# Side-chain substitutions in a minibinder against a DUF1659 domain-containing protein

Target, a DUF1659 domain-containing protein from Bacillota: MNRVPVNKIPAGSVLRLELRVGVDQSGNPVYRNRSFSNVKPGASDQDLFDVAGALAALLEYPLNSVSRIDSAHLVQA

Starting design, a 74-residue minibinder: SLEEDHKDFSELYKKAKNKSASILIPAMDAFLKVGSYEYAKELLEIAEKLDIESEEDKEGLKEAKEKIEEAEKQ

Structure prediction before any mutation:
């Protein structure tokens, strides 16, 4: 039985920032995630990291970590 | 997990309107490189209202504006 080929169609990327927004009563850092989804799927890791830095500078919070999440559709050809 | 992330540009906009060109222009360039044209355009509108004295920043703003306008044609 021949199977119909399946193509992977990139659907977008999400840049996720972990920002230090404060300190709790015990002295522990408080983090908040900030998602930025208006990026093209082919954006380089370096360019996304630069955007994360720009976002953190605009928001005036220390940047604790940066992640990218890539999405795709699976479709028959 | 608790997702308190927002795509809400209003907080970013509120913070951005109090920033200098030296912060806004690199941010516009970064957004353009990743295809975030709407965010770059919002920052451009803020930066155009600034009284910019630096010739380097004036040139940077002009270049960013041209890139944003070119992207809008596509």
């Amino acid at each position: 039985m021949n199977r119909v080929p399946v193509n992977k169609i990139p659907a977008g990327s999400v840049l996720r920032l972990e920002l230090r927004v404060g300190v709790d009563q015990s002295g522990n850092p408080v983090y908040r995630n900030r998602s930025f989804s208006n990026v093209k799927p082919g954006a380089s890791d370096q360019d996304l990291f630069d955007v994360a830095g720009a976002l953190a500078a605009l928001l005036e919070y220390p940047l604790n970590s940066v992640s990218r999440i890539d999405s795709a559709h699976l479709v028959q050809a | 997990s608790l997702e308190e992330d927002h795509k809400d540009f209003s907080e970013l906009y509120k913070k951005a309107k109090n920033k200098s060109a030296s912060i806004l222009i690199p941010a516009m360039d970064a957004f353009l490189k990743v295809g975030s044209y709407e965010y770059a355009k919002e920052l451009l509108e803020i930066a155009e209202k600034l009284d910019i004295e630096s010739e380097e920043d004036k040139e940077g703003l002009k270049e960013a504006k041209e890139k944003i306008e070119e992207a809008e044609k596509q």

## The binding site

The target presented a hydrophobic helical face (Leu48, Val51, Ala54, Leu55, Leu58 and Leu59) beside a strand running from Asn33 to Phe36 and the loop that follows it. Charged target residues, including Arg34, Asp47 and Glu60, lined the rim. In the starting design, binder helix 1 lay against the strand and the leucines, while helix 2 covered target Val51 and reached the loop.

All structures and binding outcomes described here were predicted by computation rather than measured. Each trial was compared with the template, meaning the best design up to that point.

## Helix 1 and the flanking contacts

Trial 1 combined L12I and K19A, and the predicted change in binding was negligible. Binder Leu12 had packed against target Leu55, Leu58 and Leu59, whereas isoleucine no longer reached Leu58. Alanine at binder position 19 gave up the lysine's salt bridge to target Glu60 and only grazed Leu58. These losses were apparently tolerable, or were offset by a new hydrogen bond from binder Asp5 to target Ser37. The starting design remained the template.

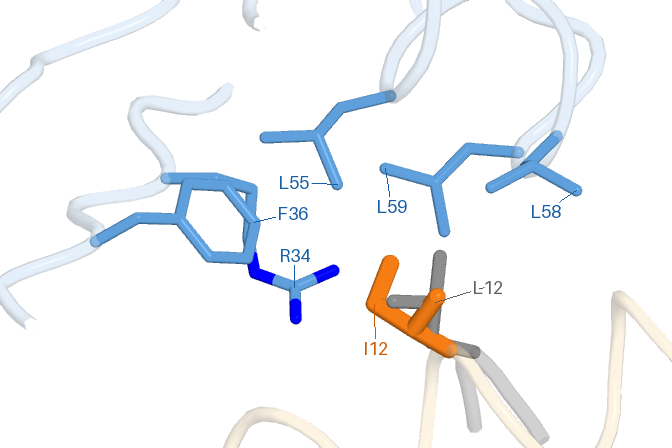
L12I near target Arg34, Phe36, Leu55, Leu58 and Leu59, with the old side chain in gray, the new one in orange and target residues in blue. Here and below, any dashes link polar atoms that lie close in one sampled model; the discussion ignores those that don't recur across predictions.

Trial 2 modified the binder with K19H and Y39K, and its predicted affinity fell sharply. Binder Lys19 had contacted target Leu58 and Glu60, and binder Tyr39 had rested on target Phe36. The variant could not be placed on the target with confidence, so its contacts were unknown. Since trial 1 had tolerated the loss of Lys19, trading an aromatic ring for a charge beside Phe36 was the likelier cause, although neither substitution was tested alone.

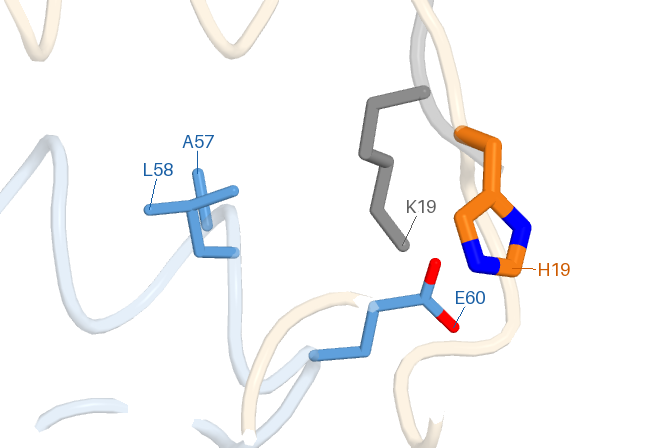
K19H near target Ala57, Leu58 and Glu60.

In trial 3, the H6L variant was predicted to bind less strongly. Binder His6 had only brushed target Ser35, and leucine found no stable partner. The binder shifted, bringing its Phe9 onto target Phe36 but drawing its Leu12 away from target Leu55 and Leu58. The cost may have come from this poorer seating on the hydrophobic face.

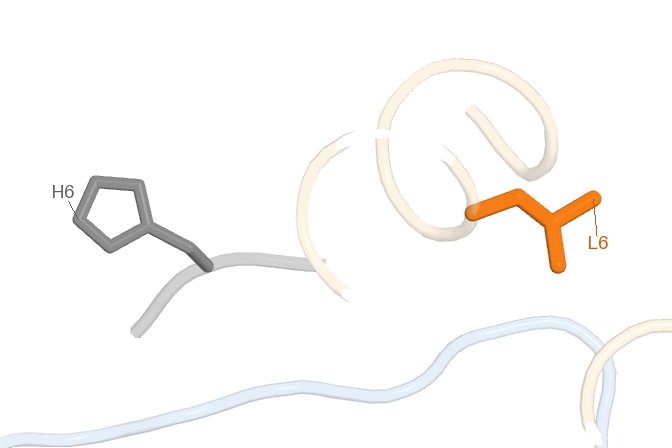
H6L, with the old binder overlaid on the new pose and no target residue close enough to draw.

For E11R with V34I, in trial 4, the computed verdict was weaker binding. Binder Glu11 had formed a salt bridge with target Arg34, whereas arginine put a positive charge near both Arg32 and Arg34 of the target. Binder Ile34 lost the valine's contacts with target Ala43 and Asp47, and the pose moved. Charge repulsion was a plausible contributor, but its share could not be separated from that of the isoleucine.

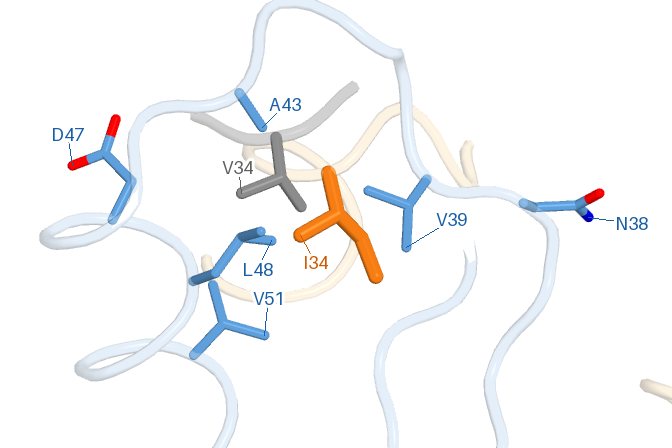
V34I near target Asn38, Val39, Ala43, Asp47, Leu48 and Val51.

According to the model, L12N in trial 5 likely diminished binding greatly. Where binder Leu12 had nestled among three target leucines, asparagine made only glancing contact with target Arg34 and Leu59. The binder moved, and its Phe9 and Tyr13 took up some of the packing. A polar amide probably suited this patch poorly because leucine side chains offer it no hydrogen bonds.

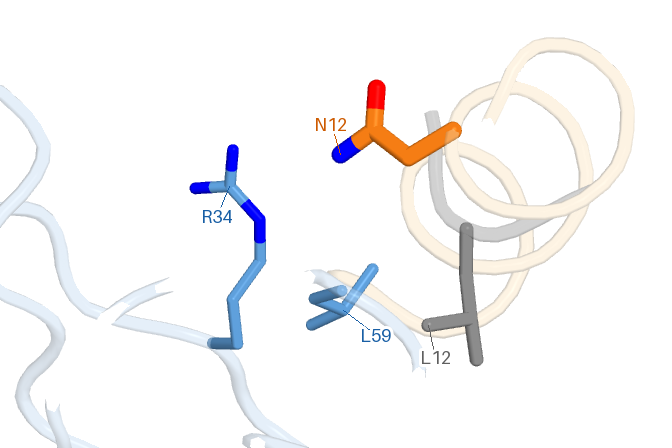
L12N near target Arg34 and Leu59, with the old binder overlaid on the new pose.

In trial 6, E3D was expected to leave the binder better able to bind the target. Binder Glu3 had scarcely reached target Ser35, while aspartate packed against target Asn33, and binder Asp5 stopped packing on target Arg34. The shorter side chain may have fitted the strand more closely with the same charge, though the contacts changed only modestly. E3D was carried forward into the template.

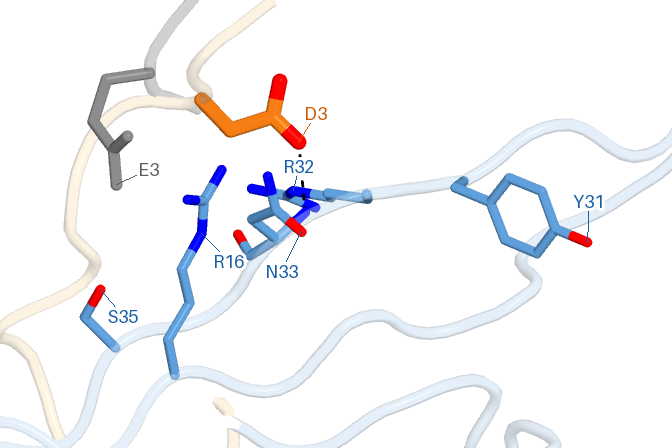
E3D near target Arg16, Tyr31, Arg32, Asn33 and Ser35.

## Helix 2 and the hydrophobic face

Trial 7 introduced V34I alone, and the predicted change was a large decrease in binding. Binder Val34 had filled a pocket formed by target Val39, Ala43, Asp47, Leu48 and Val51. Isoleucine kept the backbone hydrogen bond to target Lys40 but lost Ala43 and Asp47. Binder Ala30, Phe31 and Lys33 also lost contact with target Asp50, Val51 and Asp47, respectively. In this template, the extra carbon may have propped helix 2 away from the target.

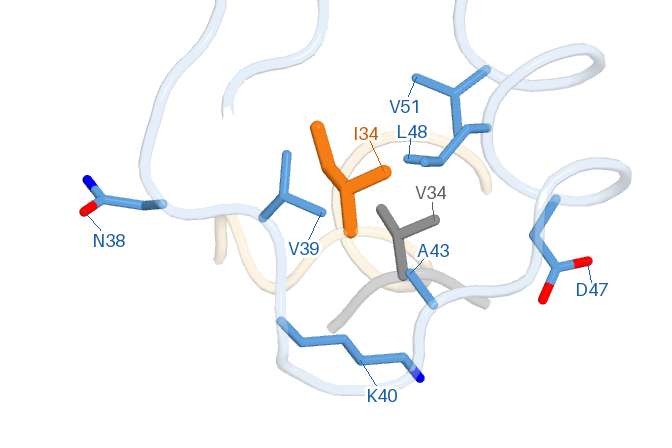
V34I near target Asn38, Val39, Lys40, Ala43, Asp47, Leu48 and Val51.

Trial 8 altered the binder by D29N, and its modelled affinity fell. Neither residue held a persistent contact with the target, so the interface offered no explanation for the cost of removing this charge.

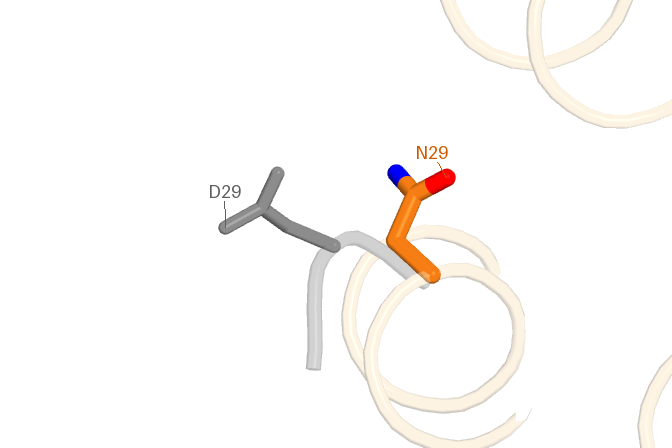
D29N, with no target residue close enough to draw.

The variant of trial 9, carrying N18S and V34I, was predicted to bind much less strongly. Binder position 18 lay off the interface before and after. Binder Ile34 again missed target Ala43 and Asp47, and binder Tyr39 left target Phe36. The resemblance to trial 7 suggested that the isoleucine was enough to account for the result.

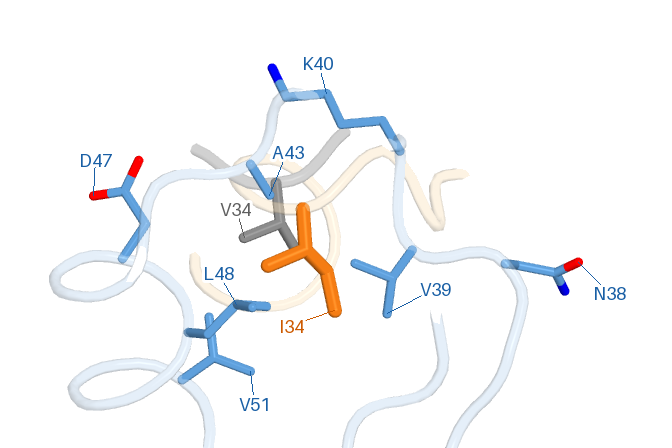
V34I beside target Asn38, Val39, Lys40, Ala43, Asp47, Leu48 and Val51.

The computed verdict on P26I, in trial 10, was markedly worsened binding. Binder Pro26 had no lasting target contact, and isoleucine merely skimmed target Ala54, while binder Ala30 lost target Asp50. These small changes did not explain so large an effect. Proline may have shaped helix 2 in a way that isoleucine could not.

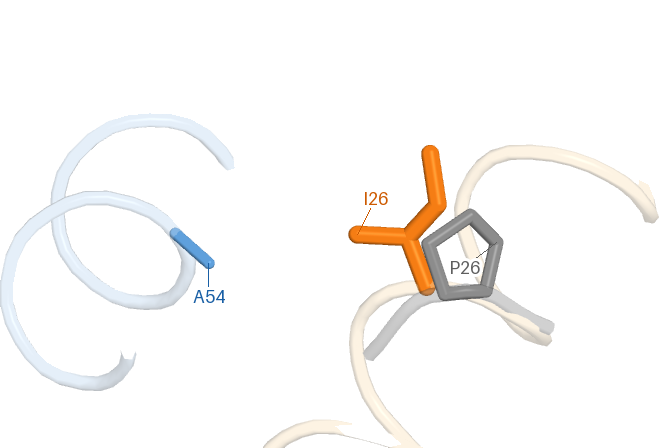
P26I near target Ala54, with the old binder overlaid on the new pose.

The model indicated that L12N with V34I, in trial 11, likely diminished binding severely. Binder Ile34 kept all of the valine's contacts this time, but binder Asn12 retained only Leu59 of the three target leucines. The pose shifted, and the salt bridge from binder Glu11 to target Arg34 broke. Each substitution had been unfavorable alone, and a filled pocket evidently did not make up for the disruption along helix 1.

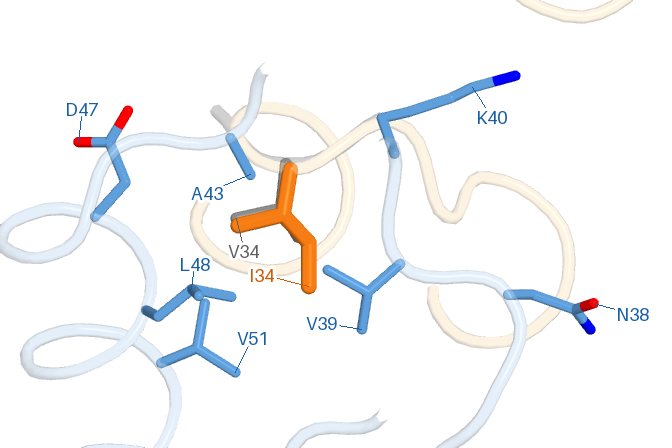
V34I with target Asn38, Val39, Lys40, Ala43, Asp47, Leu48 and Val51.

## The amino terminus and the target's strand and loop

In trial 12, D5I was expected to leave the binder far less able to bind. In the template, binder Asp5 lightly touched target Ser35, and isoleucine touched target Ser37 just as lightly. The contacts explained little, but a hydrophobic side chain may have been ill suited to this polar edge.

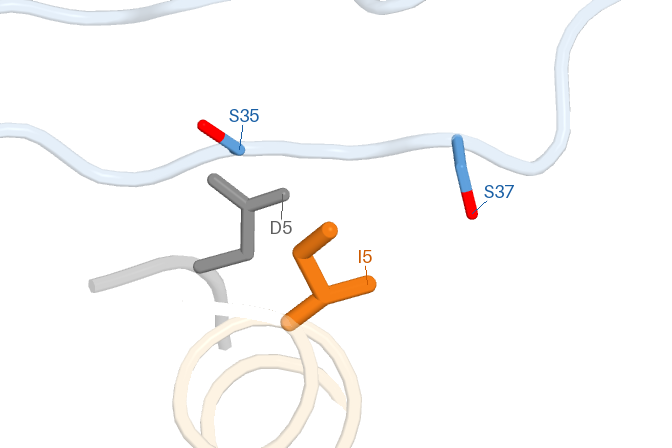
D5I near target Ser35 and Ser37.

For D3A with L43F, in trial 13, the predicted change was a steep drop in binding. Alanine lost the contact that binder Asp3 had made with target Asn33. Binder Phe43 packed on target Leu58, which the leucine had hardly reached, but binder Phe31 came off target Phe36. Either the missing aspartate or the bulkier ring could have been responsible.

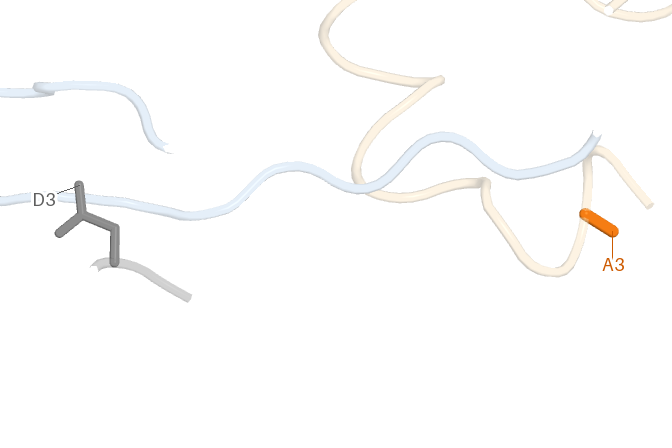
D3A, with the old binder overlaid on the new pose and no target residue close enough to draw.

Trial 14 brought in D3E and S36N, and predicted affinity fell substantially. Restoring glutamate at binder position 3 removed the contact with target Asn33. Binder Ser36 had hydrogen-bonded to the backbone of target Asn38, whereas asparagine only packed against that residue, and binder Tyr39 lost target Phe36. Trial 6 implied that the reversion carried some cost, and the lost hydrogen bond may have added to it.

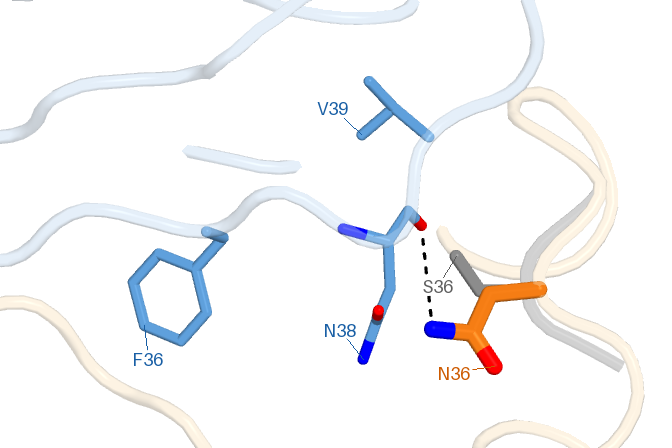
S36N near target Phe36, Asn38 and Val39.

In trial 15, the D5N variant was predicted to bind about as strongly as the template. Binder Asn5 gave up the aspartate's faint contact with target Ser35 and made no stable new one. Taken with trial 12, this suggested that polarity mattered more than charge here. The template still carried E3D alone.

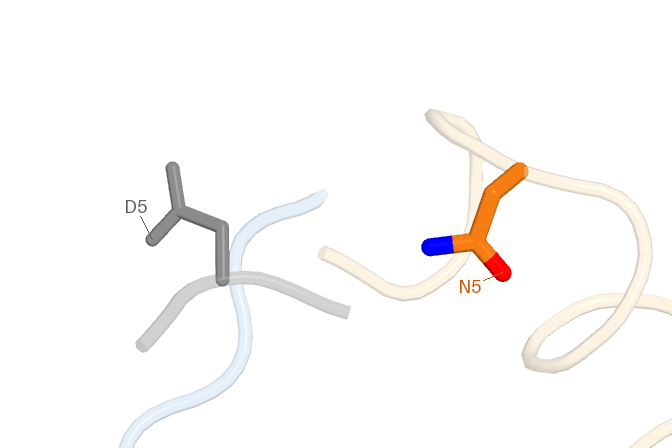
D5N, with the old binder overlaid on the new pose and no target residue close enough to draw.

## Helix 2 opposite target Val51

For A30G with V34I, in trial 16, the computed verdict was improved binding. Binder Ala30 had packed on target Asp50 and Val51, while glycine only grazed Val51. Binder Ile34 kept all of the valine's pocket contacts and the backbone hydrogen bond. Binder Asp8 gained contacts with target Arg34 and Ser35, and binder Phe9 with target Phe36, although binder Phe31 lost target Val51.

Positions 30 and 34 lie one helical turn apart, so removing a methyl group at one may have let the helix accommodate an extra carbon at the other. This would fit the poor predictions for every Ile34 variant that kept Ala30, but A30G was never tested alone. Both substitutions were carried forward.

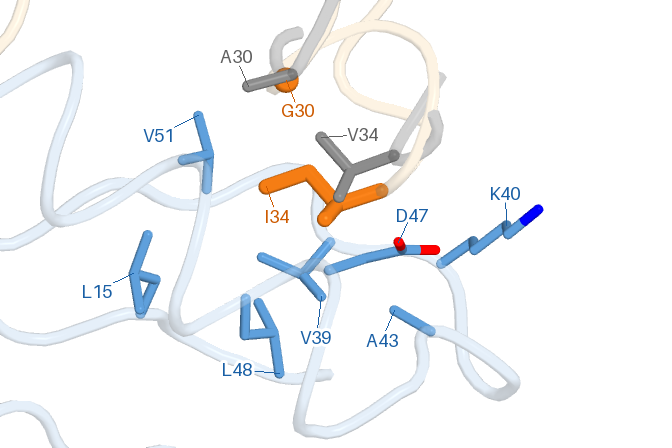
V34I and A30G near target Leu15, Val39, Lys40, Ala43, Asp47, Leu48 and Val51.

## The resulting complex

The best design overall carried E3D, A30G and V34I. It was predicted to bind far better than the starting design, with a confidently modelled interface.

Final design: SLDEDHKDFSELYKKAKNKSASILIPAMDGFLKIGSYEYAKELLEIAEKLDIESEEDKEGLKEAKEKIEEAEKQ

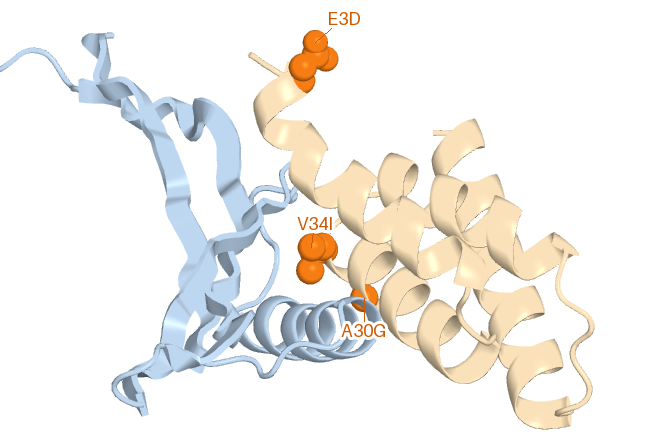
The whole final complex, with the target in pale blue, the binder in pale orange and side chains that differ from the start as orange spheres.

## What the target favored

The predictions favored a hydrophobic center. Binder position 12 needed an aliphatic side chain against target Leu55, Leu58 and Leu59, and binder Phe9, Phe31 and Tyr39 gathered around target Phe36. The pocket beside target Val51 took a branched aliphatic residue at binder position 34, with isoleucine favored only alongside Gly30.

At the rim, the best model paired binder Glu11 with target Arg34 and used binder Asp8, Lys15 and Ser36 to hydrogen-bond to the target backbone. The salt bridge from binder Lys19 to target Glu60 appeared less essential. Aspartate was preferred to glutamate at binder position 3, although it was not among the final contacts, and position 5 accepted aspartate or asparagine.

The predictions argued against asparagine at binder position 12, hydrophobic replacements at positions 5 and 6, and the substitutions tried at Pro26 and Asp29, despite their lack of steady target contact. Positive charge at binder positions 11 and 39 also appeared best avoided, though that evidence came only from paired substitutions.